Client: The target is the transcriptional regulator ClgR from Actinomycetota: MTTLLREVIGDVLRRARVEQGRTLREVSDSARVSLGYLSEVERGRKEPSSELLGSICGALDVPLSKVLTEAADEMAHEESIAAAVEKASTAGIDVSTKVVIPHVSSMAVA

The starting design is a 64-residue minibinder: SKREKARKAYEEIKERYPDNEDAQKIARLYEIYDRQAKENPGDEELDADIIWLYEIMVLFVKQQ

Predicted structure:
């Protein structure tokens, strides 16, 4: 399961805005987009052009490179978690298959 | 194709900016989505992500 790029980018932008204590209106006015459009971008429901993304970053006073590197860090982390969950799911399936021996359930898990 | 252009932009970033930590993380972002698209052939949303990432990488290079 993979978070779409528009979703991770949107979240990075939203966090940056909130950390700066700025409202959707303040940033959308500065970026010259509607408040509703910026809201949809932050929620990962819109994929702005690269030029418009650059304008939003400019409005936030955050370099595009910083937004991209934070997105990269988040996605690397998500990949690491997904791999761990897949491994745990496989182990759970294996334990499930061997539940024939009742008292082993607590010991087999250990 | 647009996927080939994205691959070339990724390679250019790696070659031009080998010591730029930000650039290398952006290249890593491409690698993650490229792998996902390859593991999910025909996924139009992942293909759109790659194309969008290509456009973003082009903008990043222009700002260097």
């Amino acid at each position: 399961m993979t978070t779409l790029l528009r979703e991770v980018i949107g979240d990075v932008l939203r966090r940056a805005r909130v950390e700066q204590g700025r409202t959707l209106r303040e940033v959308s006015d500065s970026a010259r987009v509607s408040l509703g459009y910026l809201s949809e971008v932050e929620r990962g429901r819109k994929e702005p052009s690269s030029e418009l993304l650059g304008s939003i970053c400019g409005a936030l006073d955050v370099p595009l490179s910083k937004v991209l590197t934070e997105a990269a860090d988040e996605m690397a982390h998500e990949e690491s978690i997904a791999a761990a969950v897949e491994k745990a799911s496989t182990a759970g399936i294996d334990v499930s298959t061997k539940v024939v021996i009742p008292h082993v359930s607590s010991m087999a898990v250990a | 194709s647009k996927r080939e252009k994205a691959r070339k932009a990724y390679e250019e970033i790696k070659e031009r900016y080998p010591d730029n930590e930000d650039a290398q993380k952006i290249a890593r972002l491409y690698e993650i989505y490229d792998r996902q698209a390859k593991e999910n052939p025909g996924d139009e949303e992942l293909d759109a992500d790659i194309i969008w990432l290509y456009e973003i990488m082009v903008l990043f290079v222009k700002q260097q």

How does it sit on the target?

Consultant: All structures and outcomes here are computed predictions, not experimental measurements. The binder uses its second and third helices. Its L29, Y33, W52 and L53 gather around target L5, while its Y33 and D49 hydrogen-bond to that leucine's backbone. Binder I26 and I56 meet target L68. Salt bridges join binder K25, R35 and E45 to target D73, E79 and R6, respectively. This design is our first reference, and any step that improves on the reference replaces it.

Client: Does K to V at position 25, with Q to Y at position 36, leave the target bound more firmly?

Consultant: No, about as firmly by prediction, so the reference stays. V25 gives up the salt bridge to target D73, keeps T69 and reaches L68. Y36 trades a hydrogen bond to target T2 for one to E79 and rests against M75. These exchanges may cancel out.

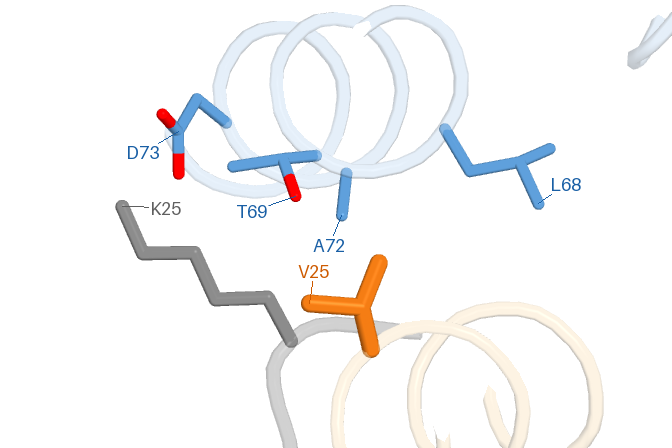
K to V at position 25, with the old side chain gray, the new one orange, and target L68, T69, A72 and D73 blue. The close-ups each come from a single predicted structure, whose polar contacts are dashed; some don't hold up in repeat predictions, and the text doesn't count them.

Client: Gain, loss or no change from A to G at position 48?

Consultant: No real change is predicted, and A48 stays. Either residue only grazes target E47, so the methyl group seems to add little.

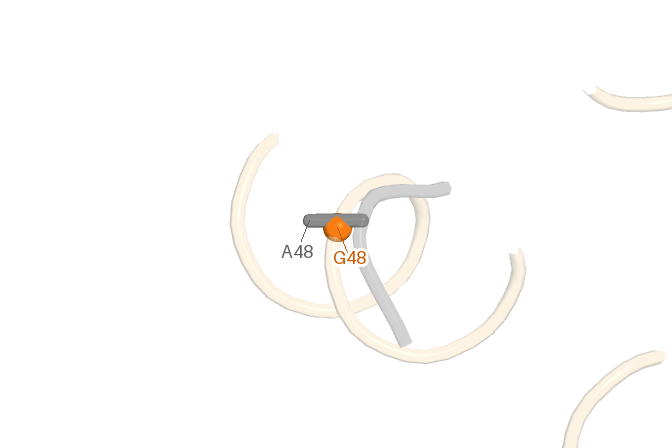
A to G at position 48, with no target residue near enough to draw.

Client: What's the likely effect of Q to R at position 36?

Consultant: A predicted gain in binding, making this the new reference. Glutamine hydrogen-bonds to target T2, whereas arginine bonds to the backbone of T3 and forms salt bridges with E78 and E79. Its long, positive side chain appears well suited to that acidic pair.

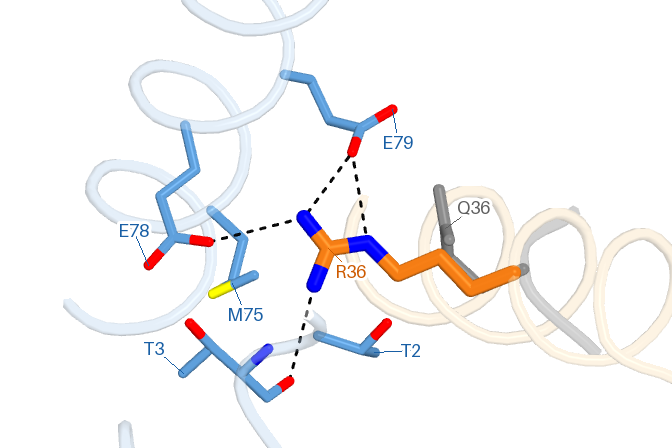
Q to R at position 36, with target T2, T3, M75, E78 and E79.

Client: How does L to R at position 29 alter recognition of the target?

Consultant: Predicted recognition worsens sharply, so L29 stays. Leucine nestles among target L5, A71, A72 and M75. With arginine, no reliable bound arrangement emerges, plausibly because this nonpolar patch cannot compensate a buried charge.

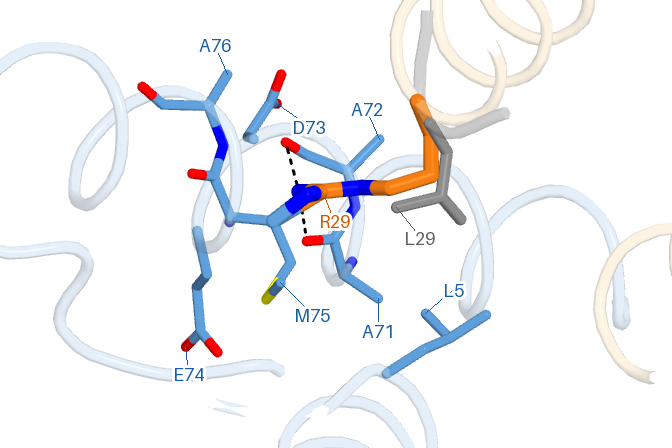
L to R at position 29, with target residues including L5, A71, A72 and M75.

Client: I'm curious whether D to A at position 22 gives a firmer hold than the reference.

Consultant: No, the computed hold is about equal, and D22 stays. Aspartate lies against target T69, while alanine merely brushes S65 and T69. That contact looks dispensable.

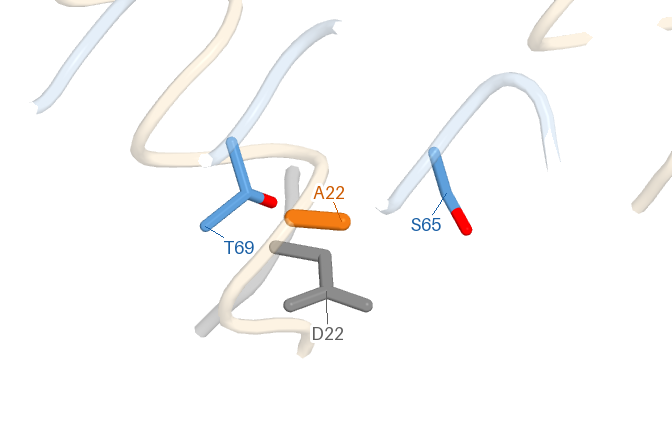
D to A at position 22, with target S65 and T69.

Client: Gain, loss or no change from L to W at position 29?

Consultant: A large predicted loss, so the mutation is dropped. The binder can no longer be placed with confidence. Tryptophan is hydrophobic but probably too bulky for leucine's space by target A71, A72 and M75. Arginine is also larger than leucine, so size may matter in both cases.

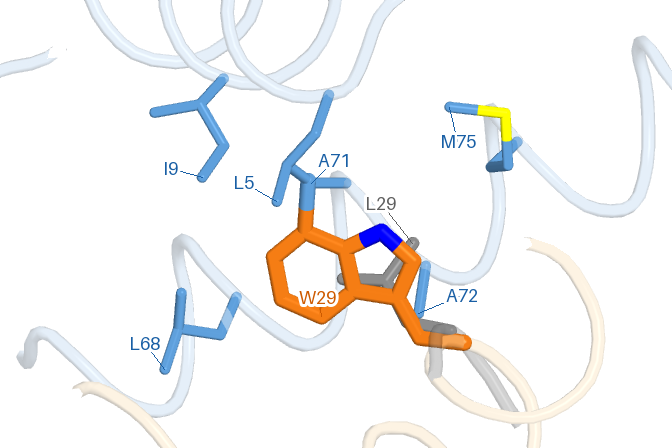
L to W at position 29, with target L5, I9, L68, A71, A72 and M75.

Client: What's the likely effect of D to H at position 49?

Consultant: A large loss in binding is expected, and D49 stays. Histidine still touches target L4 and L5 but loses the hydrogen bond to the L5 backbone. Binder R36 also loses its bridge to target E78. Aspartate suits the exposed backbone amides at the start of a helix, which may outweigh its closeness to the negative target E47.

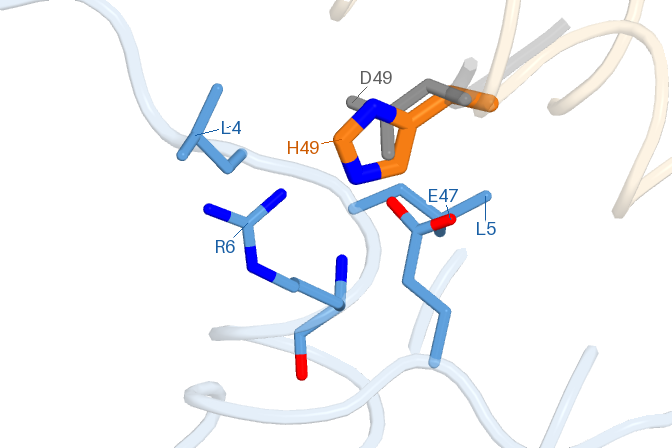
D to H at position 49, with target L4, L5, R6 and E47.

Client: How do I to M at position 32 and D to N at position 49 together alter recognition?

Consultant: Modelled recognition worsens greatly, and neither is kept. M32 adds target A76 to its contacts with M75 and E79. N49 keeps the backbone bond to target L5 but leaves L4, and binder R36 loses its links to target T3 and E78. Both replacements of D49 remove its charge, which may matter beyond the hydrogen bond, though M32 could share the blame here.

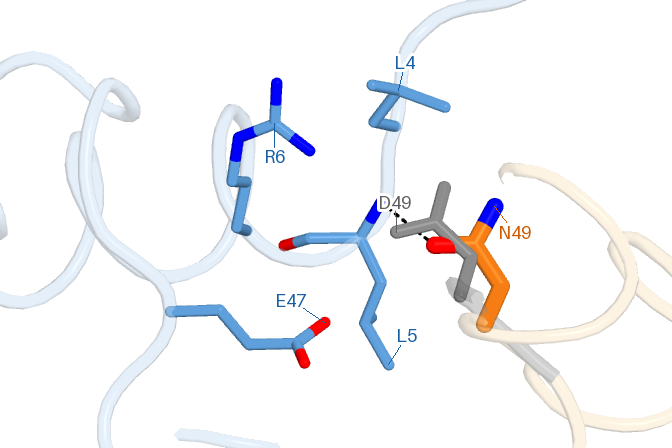
D to N at position 49, with target L4, L5, R6 and E47.

Client: Does L to A at position 59 leave the target bound more firmly?

Consultant: No, less firmly by prediction, so the reference stands. Leucine reaches target S50 and L64, while alanine scarcely meets S50. It is probably too short to span the gap.

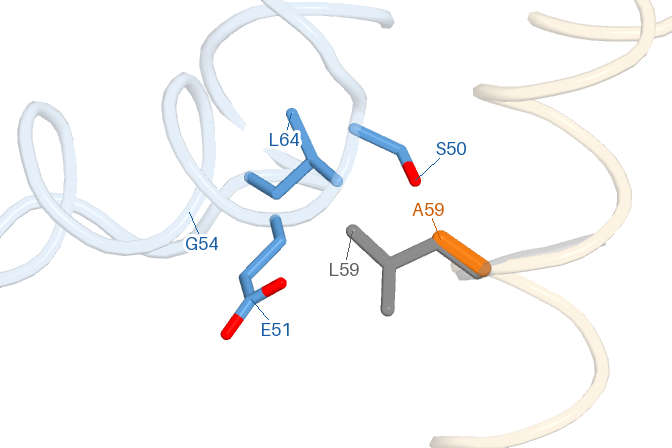
L to A at position 59, with target S50, E51, G54 and L64.

Client: Gain, loss or no change from I to L at position 56?

Consultant: A predicted gain, and L56 joins R36 in the reference. Leucine keeps isoleucine's contacts with target L53 and L68 and adds S50. Moving the branch point outward seems to give a better fit at the same size.

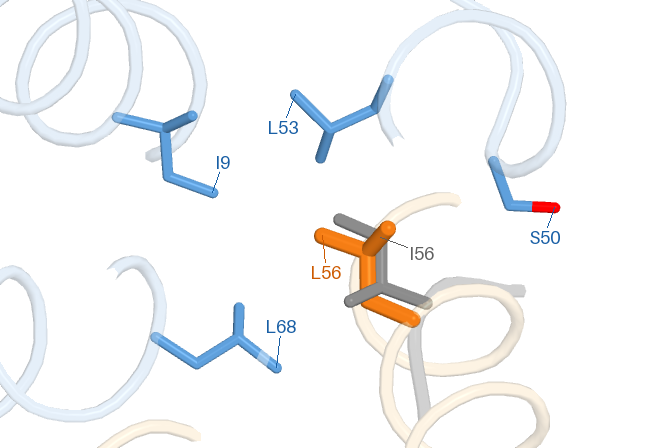
I to L at position 56, with target I9, S50, L53 and L68.

Client: What's the likely effect of A to R at position 48?

Consultant: Likely no real change in predicted binding, so A48 stays. Where alanine hardly reaches target E47, arginine forms a salt bridge, but it also approaches the positive target R6. Attraction and repulsion may offset each other.

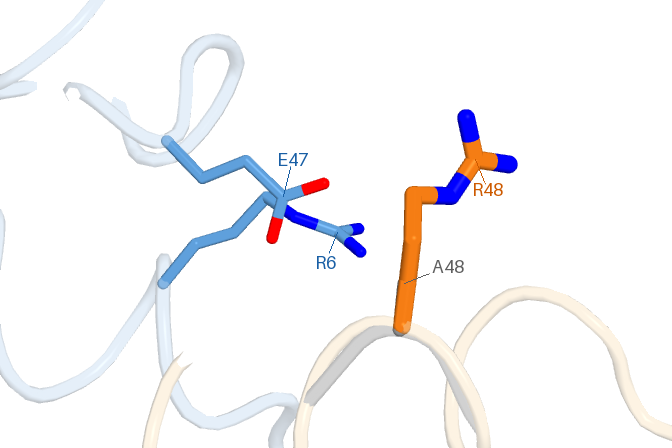
A to R at position 48, with target R6 and E47.

Client: How does K to N at position 25 alter recognition?

Consultant: It worsens greatly in the prediction, so K25 stays. Asparagine keeps target T69 but loses D73, which pairs with binder R28 instead, and binder F60 leaves target S65. The lost salt bridge cannot be the whole explanation, since the earlier valine mutation also removes it in a step that breaks even. Lysine and valine may offer nonpolar surface that asparagine lacks, although valine's companion mutation clouds the comparison.

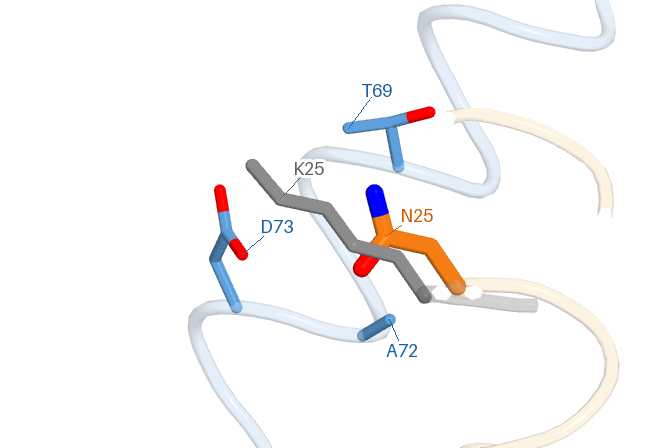
K to N at position 25, with target T69, A72 and D73.

Client: I'm curious whether W to F at position 52, with L to K at position 59, holds the target more firmly.

Consultant: Yes, more firmly as modelled, and both enter the reference. F52 keeps target L5, I9, E47 and P48, giving up R6 and the hydrogen bond to the P48 backbone. K59 touches target S50 and L64 as leucine does, presumably through its long carbon chain. Binder L29 loses target L5. These contacts don't explain the gain, and neither mutation can be credited alone.

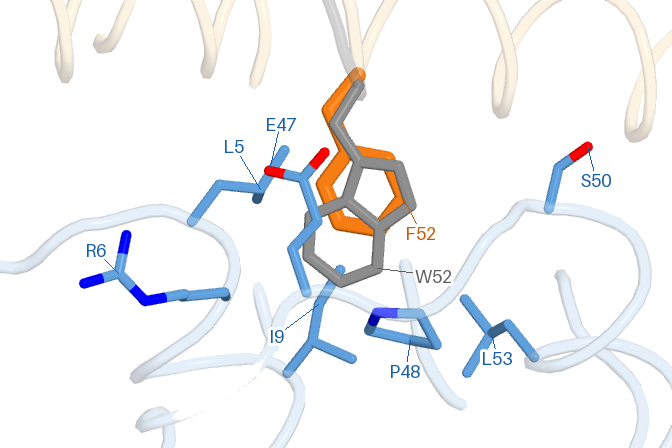
W to F at position 52, with target residues including L5, R6, I9, E47 and P48.

Client: Gain, loss or no change from F to Y at position 52 plus Q to W at position 63?

Consultant: A large computed loss, so both are dropped. Y52 regains the backbone bond to target P48 but loses I9. Q63 skims target L64, while W63 finds no lasting contact. The hydroxyl may draw the ring out of its nonpolar seat, but the two mutations' effects cannot be separated.

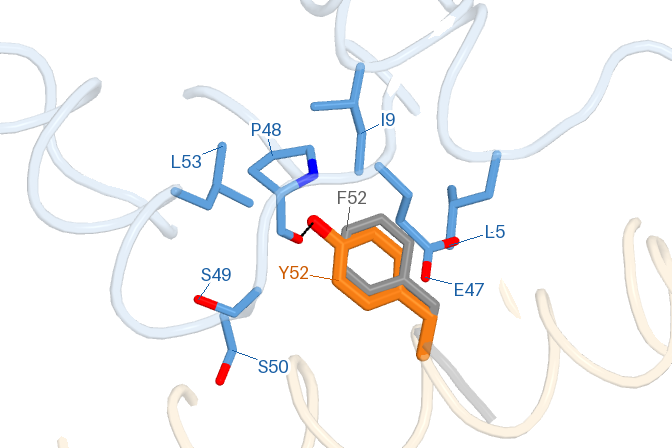
F to Y at position 52, with target residues including L5, I9, E47 and P48.

Client: What's the likely effect of D to A at position 22 with N to F at position 40?

Consultant: No real change in binding is expected, and neither is kept. A22 again loosens the contact with target T69, and loop position 40 has no consistent contact with the target either way.

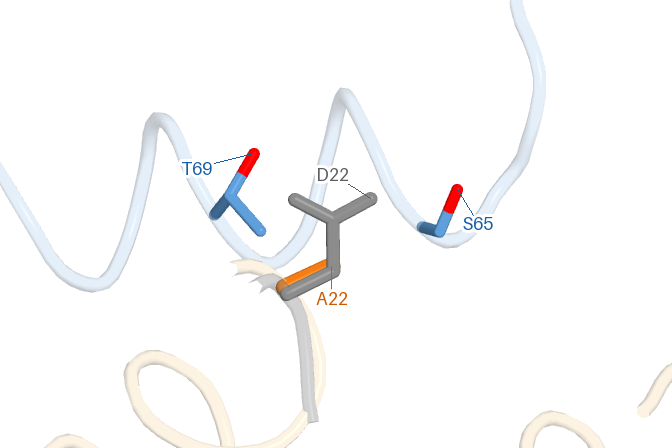
D to A at position 22, with target S65 and T69.

Client: How does K to R at position 38 alter recognition?

Consultant: Predicted recognition is essentially unchanged, so K38 stays. The charge is conserved, and neither side chain steadily engages the target.

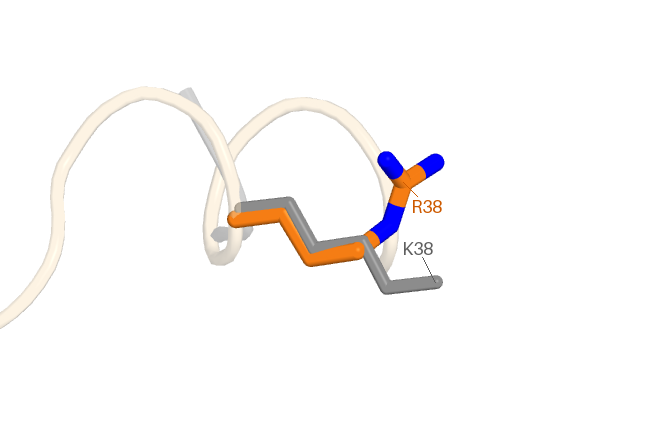
K to R at position 38, with no target residue near enough to draw.

Client: Which design comes out best overall?

Consultant: The one carrying R36, F52, L56 and K59. It is predicted to bind far better than the start, with a confidently modelled interface: SKREKARKAYEEIKERYPDNEDAQKIARLYEIYDRRAKENPGDEELDADIIFLYELMVKFVKQQ

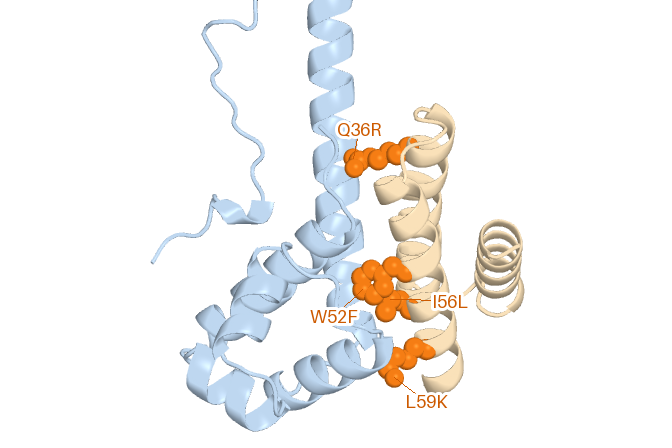
The whole final complex, with the target pale blue, the binder pale orange, and side chains that differ from the start as orange spheres.

Client: What does this target want from a binder?

Consultant: The predictions favor a closely fitted nonpolar core, with leucine at binder position 29 against target A71, A72 and M75, and leucine at 56 against target S50, L53 and L68. Phenylalanine at 52, by target L5 and I9, is favored together with lysine at 59, where a long side chain reaches target S50 and L64.

Around that core, they favor arginine at 36 for target E78 and E79, aspartate at 49 for the target L5 backbone, and lysine at 25 by target T69 and D73. Binder Y33 also grips the target's backbone, though no step tests it.

They argue against arginine or tryptophan at 29, histidine at 49, asparagine at 25 and alanine at 59. Asparagine at 49 and tyrosine at 52 are suspect too, on paired evidence only. The mutations tried at 22, 38, 40 and 48 make little predicted difference, even when one adds a salt bridge.